Q: The target is an SRPBCC domain-containing protein from Janibacter anophelis: MSTIQDTIERTITVDAPLERVWGLVAEPGWWINTGTLTEHTITWDGDVAAVTDPTHGTFHIRRVEVREPEYIAWRWAAGGTEEGKQVLDTLCEFFVRPTAKGVEVRVVESGWAGFEDTPFVRDNHAANVEGWETEMAALERALVA

The starting binder is an antibody Fv, with heavy chain (HC) and light chain (LC) each numbered sequentially: VH: EVQLVESGGGLVQPGGSLRLSCAASGFSYVPLFIHWVRQAPGKGLEWVGWIDPDTGATDYADSVKGRFTISADTSKNTAYLQMNSLRAEDTAVYYCARGKRILLYWGQGTLVTVSS VL: DIQMTQSPSSLSASVGDRVTITCRASQDISSRLAWYQQKPGKAPKLLIYSVDYLWSGVPSRFSGSGSGTDFTLTISSLQPEDFATYYCQQNFDYPLTFGQGTKVEIK

Structure prediction before any mutation:
């Protein structure tokens, strides 16, 4: 059994209107970038969004659930896809709520404990922990700019 | 199993040069940096620099900038630390480590002694 | 450069004790803090990254907490194999910097 923690979690509070925060948080694959939010080409096939980023290529992510304006969940390949490598299918949940200090956004990426405990999985887990810290900061910057 | 093995340490006189190697094995392709971190005898840890093996980009601590050069040979999964103009205060165990900003894996270290 | 200050520099404790080590950053580093364990004559090993994520194989008696400038490593029930020096490290900005270390000795 894997010893990898199942969840990655990060929370920020953004000084921006709820409608504006939700608009960005609900965009498919907004977190796929190099540290600054990038406009993507998005095409839909049912619940699957094909999100094309100029640097990282195309990701097929599945929208699992939406409760506007407070919750959206996606499934995606957290380490990308490559022939011969395990696909790290994880659940990314975004929770959005207004508070006295601004709009709180919390991401929870889960499913990590279900993977075989290999260097590939461990390295990607650590990379995604760093990645969510970076992307949540980028989201805040985009919303307050 | 993930392994990092440093080599090339030894005794060198002040002003001399020495090249360290860091051989990596057991890694997946995940794009991570190779870092060098040193520890003077009885002292704490000091970050020296890193290289991104995929792009060749590097960064260095001010204490070694201009004297040390990090390079990589991706065909051999090996990073190098070229140390020039060595000083007594460069005496330390030198570790290589793999990670982005978090140092996930460490080698066993190799001792560099700078003494006349 | 971001300075990392650990407290205490050393401590002695008995097997089974709860041990707490603190780390303070000279500026807000958000949650970009890692903890390493180093036993005599050995390389450091990662224990905890991003404040409270346990690295693979690290026993659950280790935990981390904090944010911003003040961080804590806790060993809930000290074991004989926990005799080591512990380092915090910020990874918010380069140069990466470490605390001076905390030596934990078993009584």
């Amino acid at each position: 059994m894997s010893t990898i923690q199942d969840t990655i979690e990060r929370t920020i509070t953004v000084d921006a209107p709820l409608e504006r925060v939700w608009g960005l948080v609900a965009e498919p694959g907004w977190w796929i970038n190099t540290g600054t939010l990038t406009e993507h080409t998005i095409t839909w096939d049912g619940d699957v969004a094909a999100v094309t980023d100029p640097t990282h290529g195309t990701f097929h992510i599945r929208r699992v659930e939406v409760r506007e304006p407070e919750y959206i969940a996606w499934r995606w390949a957290a380490g990308g896809t490559e022939e011969g490598k395990q696909v790290l299918d994880t659940l990314c949940e975004f929770f959005v709520r207004p508070t006295a200090k601004g709009v709180e956004v919390r991401v929870v990426e889960s499913g990590w404990a279900g993977f075989e405990d290999t260097p590939f999985v461990r390295d990607n887990h650590a990379a995604n922990v760093e990645g969510w810290e970076t992307e949540m900061a980028a989201l805040e910057r985009a919303l307050v700019a | 199993e993930v392994q990092l093995v440093e080599s090339g340490g030894g005794l060198v006189q002040p002003g001399g040069s020495l090249r360290l190697s860091c051989a990596a094995s057991g890694f997946s392709y995940v794009p991570l940096f190779i870092h060098w971190v040193r520890q003077a005898p009885g002292k704490g840890l000091e970050w020296v620099g890193w290289i991104d093996p995929d792009t060749g980009a590097t960064d260095y601590a001010d204490s070694v900038k201009g004297r040390f050069t990090i390079s990589a040979d991706t065909s051999k999964n090996t990073a190098y630390l070229q140390m020039n103009s060595l000083r007594a205060e460069d005496t330390a165990v030198y570790y290589c480590a793999r990670g982005k900003r978090i140092l996930l894996y460490w080698g066993q270290g190799t001792l560099v002694t700078v003494s006349s | 450069d971001i300075q990392m200050t650990q407290s205490p520099s050393s401590l002695s404790a008995s097997v089974g004790d709860r041990v707490t080590i603190t780390c303070r950053a000279s500026q807000d580093i958000s949650s970009r803090l890692a903890w390493y364990q180093q036993k005599p004559g050995k390389a450091p090993k990662l224990l905890i990254y991003s404040v409270d994520y346990l690295w693979s194989g690290v026993p659950s008696r280790f935990s981390g907490s904090g944010s911003g400038t003040d961080f804590t490593l806790t060993i809930s029930s000290l074991q004989p194999e926990d005799f080591a020096t512990y380092y915090c490290q910020q990874n918010f900005d380069y140069p990466l910097t470490f605390g001076q270390g905390t030596k934990v000795e078993i009584k």

Where does it sit?

A: Mainly along the target's helical stretch from Pro119 to Glu133. The HC lies near Phe120, Asp123 and Glu130, while the LC meets Arg122, His125, Val129, Glu133 and the N-terminal segment through Arg10. All structures and binding outcomes here are computed, and none has been measured.

Q: Is there any binding penalty from HC Y29D?

A: None; the prediction is a bonus. In CDR-H1, Tyr29 rests against target Lys85. Asp29 keeps that contact and adds a salt bridge, which probably outweighs the nearby negative charge of target Glu82 and the loss of HC Leu32 and Leu104 contacts with target Asp123. This becomes the running best.

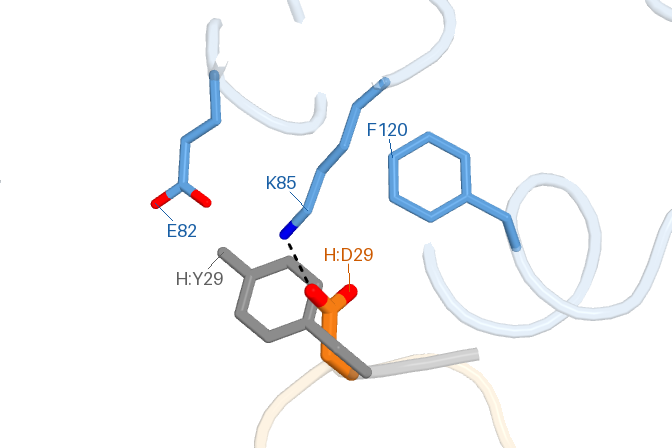
HC Y29D near target Glu82, Lys85 and Phe120, with the old side chain gray, the new one orange and target residues blue. Throughout, dashed lines are the polar contacts of just the one model drawn; the text counts only contacts that most of the models share.

Q: How does HC V30E affect the thermodynamic favourability of binding?

A: Predicted favourability drops sharply. Val30 lies against target Asp123, and with glutamate the complex cannot be placed reliably. A longer, charged side chain may fit poorly beside that acid. Val30 stays.

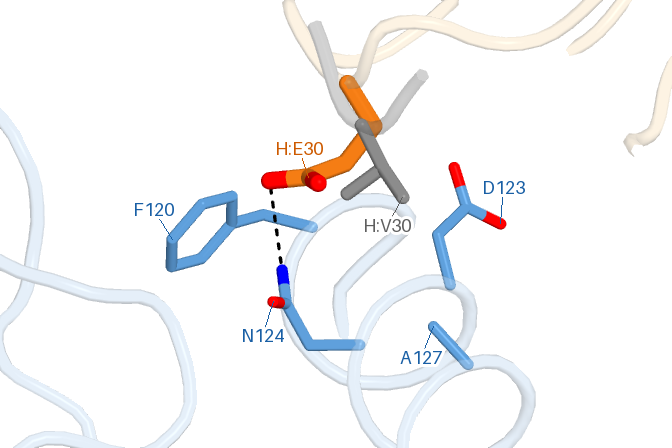
HC V30E with target Phe120, Asp123, Asn124 and Ala127.

Q: Does the LC D52N candidate bind more tightly than the running best?

A: Yes, it is predicted to, and it is carried forward. Both Asp52 and Asn52, in CDR-L2, only graze target Gln5, so the contacts do not explain the gain.

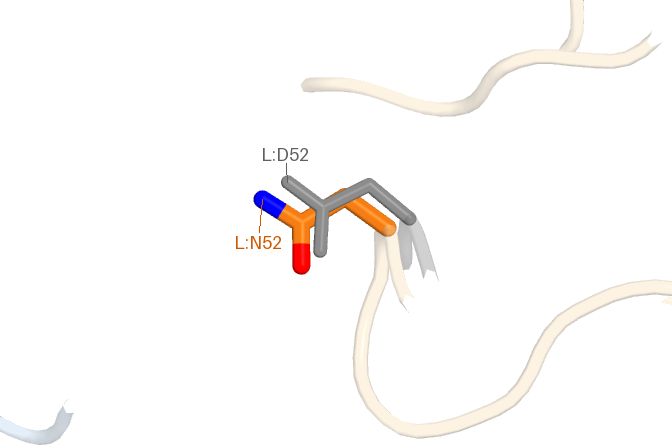
LC D52N, with no target residue close enough to draw.

Q: Would LC Y53N be a step backward?

A: Yes, predicted binding worsens greatly. Tyr53 nestles among target Gln5, Ile8, His125 and Val129 and hydrogen-bonds to the Glu9 backbone. Asparagine holds no lasting contact, and LC Ser31 loses its hydrogen bond to target Glu133. The short amide seems unable to bridge strand and helix, so Tyr53 is kept.

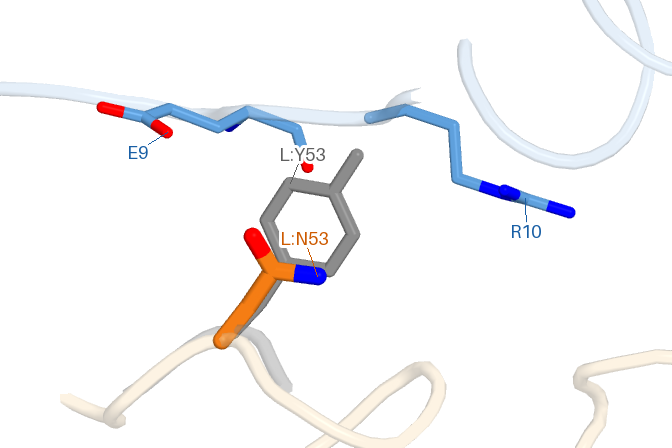
LC Y53N with target Glu9 and Arg10, the old binder overlaid on the new pose.

Q: Any penalty from combining HC L104P and LC Y53F?

A: Yes, a large predicted one, and both are dropped. Leu104, in CDR-H3, normally touches target Ala126, but this candidate has no trustworthy binding geometry. Proline could distort the loop, and phenylalanine lacks the hydroxyl that presumably bonds to the target's Glu9 backbone. Either or both could be responsible.

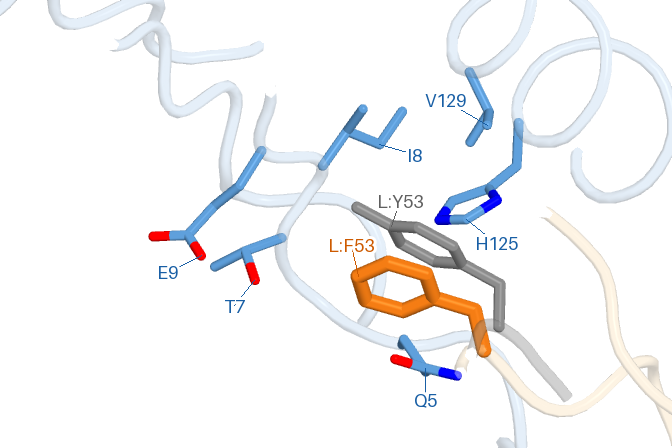
LC Y53F overlaid on the earlier pose, with target Ile8, Glu9, His125 and Val129.

Q: What happens to favourability with HC V30H?

A: It falls steeply in the prediction. In the running best, Val30 sits against target Phe120 and Asp123; with histidine, the placement is uncertain. Since glutamate also fares badly, the position seems to prefer something small and nonpolar. Valine remains.

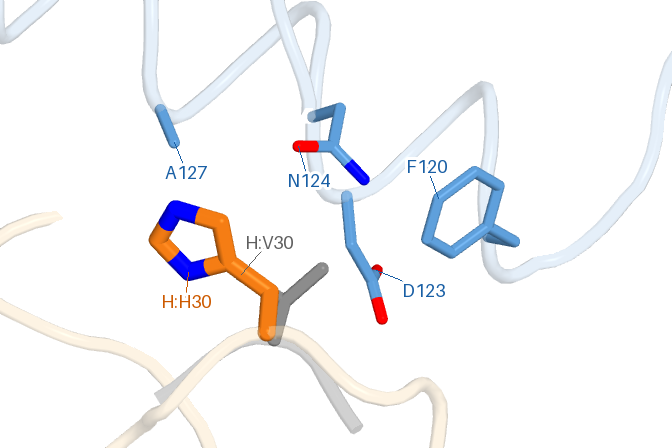
HC V30H with target Phe120, Asp123, Asn124 and Ala127.

Q: Does a candidate with HC L32M and HC L104V bind more tightly?

A: No, less tightly, as modelled. Leu32 touches target Asp123, and Met32 also reaches Ala126 and Ala127, but the shorter Val104 nearly lets go of Ala126. The binder shifts: HC Ser28 and Arg98 engage target Asp123 while HC Tyr105 releases it, and HC Asp29 no longer rests against target Lys85. The losses apparently outweigh the gains, though the two mutations cannot be separated. Neither is kept.

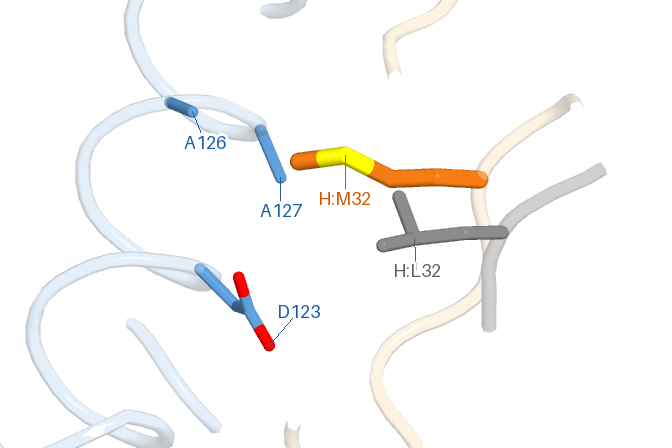
HC L32M with target Asp123, Ala126 and Ala127.

Q: Would LC Y53R set the binder back?

A: Yes, predicted binding is far worse, and no dependable arrangement of the complex emerges. A flexible, charged side chain is probably a poor substitute for the ring lying against target Ile8 and Val129. Tyr53 stays.

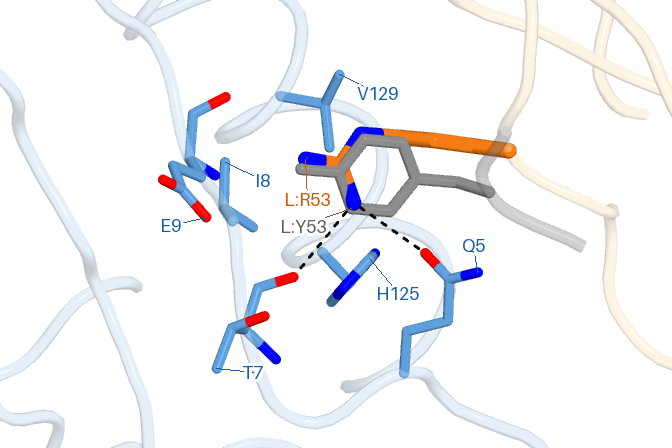
LC Y53R with target Gln5, Ile8, Glu9, His125 and Val129.

Q: Is there a binding cost to HC L32F with LC L54F?

A: None; the pair brings a large predicted bonus and becomes the running best. Phe32 keeps leucine's contact with target Asp123 and adds Ala127. Where Leu54 only brushes target Gln5, Phe54 rests against it, and its backbone hydrogen-bonds to target Gln5 and Arg122. HC Val30 loses touch with target Phe120. The larger rings plausibly fill spare room, but neither can be credited alone.

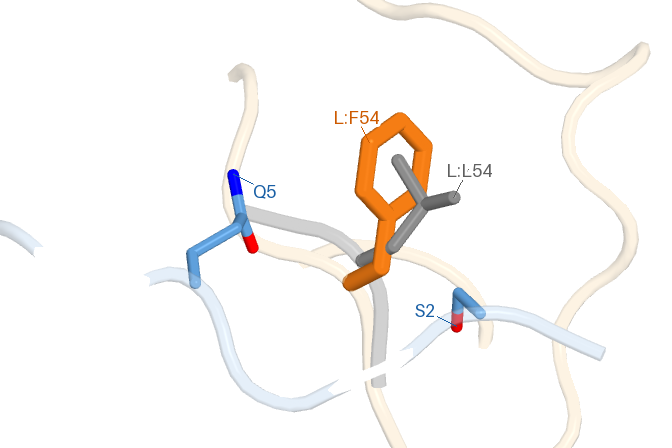
LC L54F with target Ser2 and Gln5.

Q: How do HC S28N, HC I102V and LC S31G together affect favourability?

A: It is predicted to rise, and all three are carried forward. Asn28 retains serine's contact with target Phe120 and hydrogen bond to Asp123, and now also lies against Asp123. Val102 touches target Glu130 as isoleucine does, adding a backbone hydrogen bond. Gly31 gives up serine's bond to target Glu133.

Elsewhere, LC Phe54 gains target Ser2, HC Val2 leaves target Pro119, and LC Ser30 bonds to target Arg10 through its backbone instead. A closer fit along the helix may explain the gain, though each mutation's share is unknown.

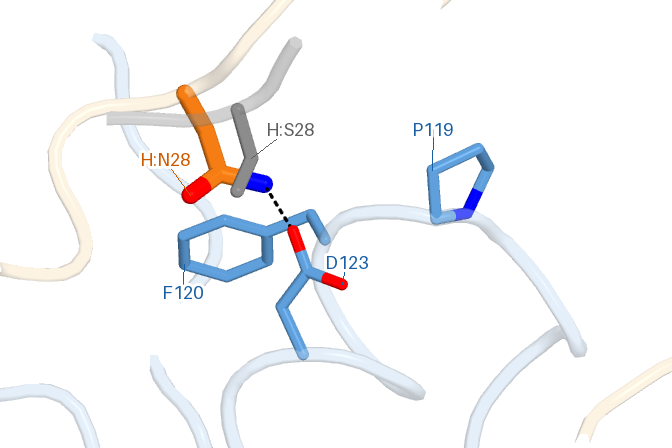
HC S28N with target Pro119, Phe120 and Asp123.

Q: Does LC R32G give tighter binding than the running best?

A: No, weaker binding is predicted. Arg32, in CDR-L1, forms a salt bridge with target Glu133, despite sitting near the positive target Arg10. Glycine makes no stable contact, and HC Arg101 replaces HC Val102 against target Glu130. The salt bridge seems worth the nearby repulsion, so Arg32 is retained.

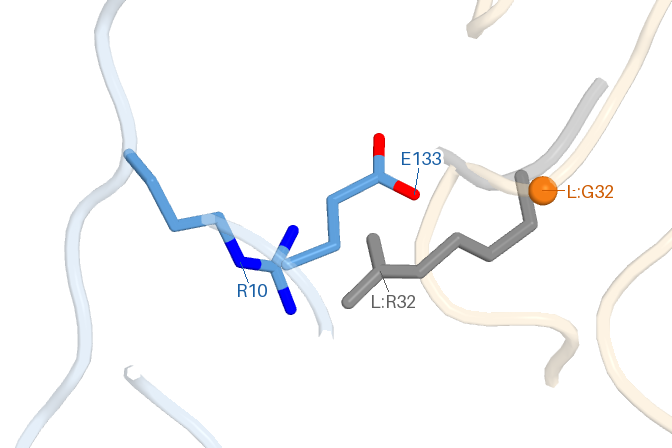
LC R32G with target Arg10 and Glu133.

Q: Would LC Y53H be a step backward?

A: Yes, a large one in the prediction. Histidine still touches target His125 and Val129 and hydrogen-bonds to Gln5, but it loses Ile8 and the bond to the Glu9 backbone. HC Asp29 also stops resting against target Lys85. A smaller ring apparently cannot match tyrosine's reach, and Tyr53 is kept.

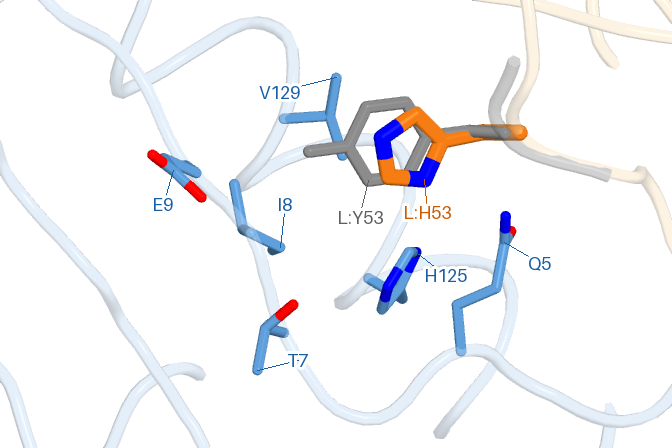
LC Y53H with target Gln5, Ile8, Glu9, His125 and Val129.

Q: Any penalty from reverting with LC N52D?

A: None is predicted, and no real bonus either. Both residues hydrogen-bond to target Gln5 through their backbone, which may make the side chain unimportant here. The earlier advantage of asparagine does not show in this background, but Asn52 stays.

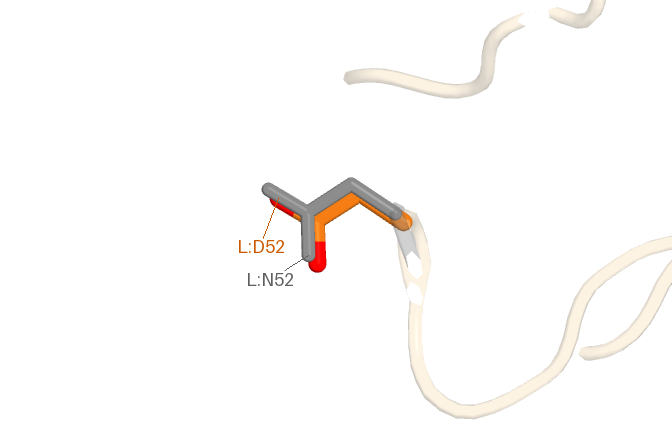
LC N52D, with no target residue near enough to show.

Q: How is favourability affected by LC W55R?

A: It goes down in the model. Trp55 lies against target Arg122. Arginine trades that for a salt bridge to target Asp123 and a backbone hydrogen bond to target Ser2, while LC Tyr49 loses its bond to target His125. A broad aromatic face probably suits Arg122 better than another positive charge does. Trp55 remains.

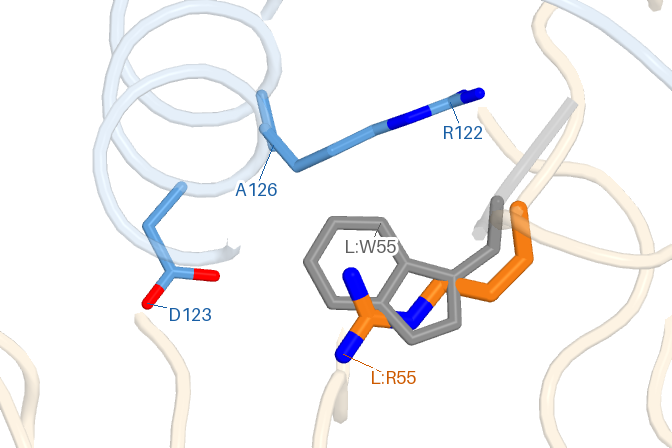
LC W55R with target Arg122, Asp123 and Ala126.

Q: Does combining HC F32Y, HC L104S and LC S56T tighten binding?

A: No, predicted binding is much weaker, and all three are discarded. In the running best, Phe32 contacts target Asp123 and Ala127, Leu104 contacts Ala126, and Ser56 contacts Arg122. The candidate cannot be positioned with any certainty. Hydroxyl groups may be unwelcome beside those alanines, but no single mutation can be blamed.

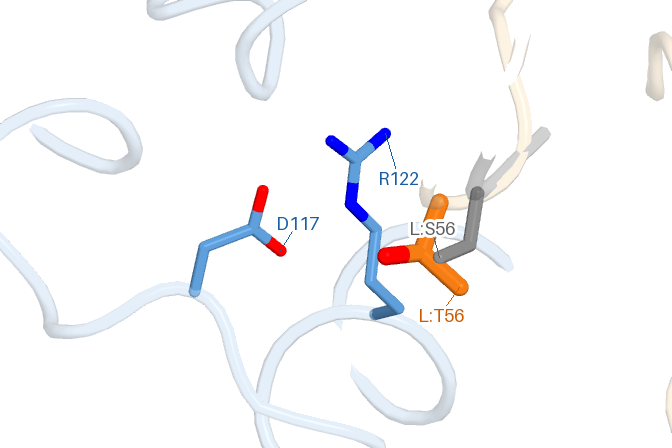
LC S56T with target Asp117 and Arg122.

Q: Which design is best overall?

A: The one carrying HC S28N, Y29D, L32F and I102V with LC S31G, D52N and L54F. It is predicted to bind far better than the start, and its interface is modelled with confidence: VH: EVQLVESGGGLVQPGGSLRLSCAASGFNDVPFFIHWVRQAPGKGLEWVGWIDPDTGATDYADSVKGRFTISADTSKNTAYLQMNSLRAEDTAVYYCARGKRVLLYWGQGTLVTVSS VL: DIQMTQSPSSLSASVGDRVTITCRASQDISGRLAWYQQKPGKAPKLLIYSVNYFWSGVPSRFSGSGSGTDFTLTISSLQPEDFATYYCQQNFDYPLTFGQGTKVEIK

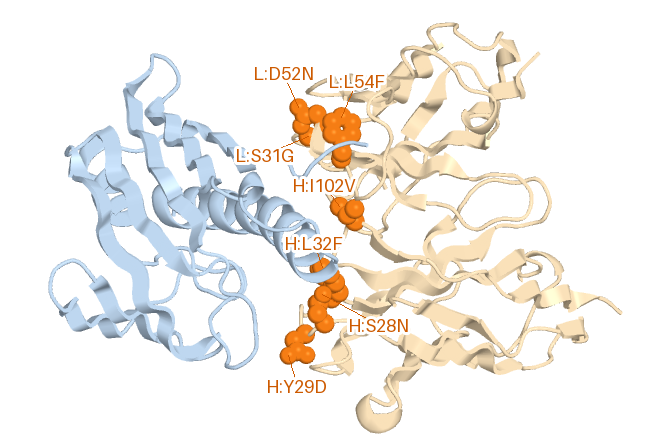
The final complex, with the target pale blue, the binder pale orange and side chains that differ from the start as orange spheres.

Q: What does this target want from a binder?

A: The predictions favour tyrosine at LC 53, spanning target Ile8, His125 and Val129 and bonding to the Glu9 backbone. They also favour tryptophan at LC 55 against target Arg122, and complementary charges: HC Asp29 for target Lys85 and LC Arg32 for target Glu133.

Along the helix, the preferred design keeps a small nonpolar residue at HC 30 and leucine at HC 104, with HC Asn28 and Tyr105 hydrogen-bonding to target Asp123 and HC Val102 meeting target Glu130. Phenylalanines at HC 32 and LC 54 are favoured as a pair.

The predictions argue against replacing LC Tyr53, putting larger polar residues at HC 30, removing the LC Arg32 side chain, or trading LC Trp55 for a positive charge. Changing HC Leu104 also looks risky, although that evidence comes only from combined mutations.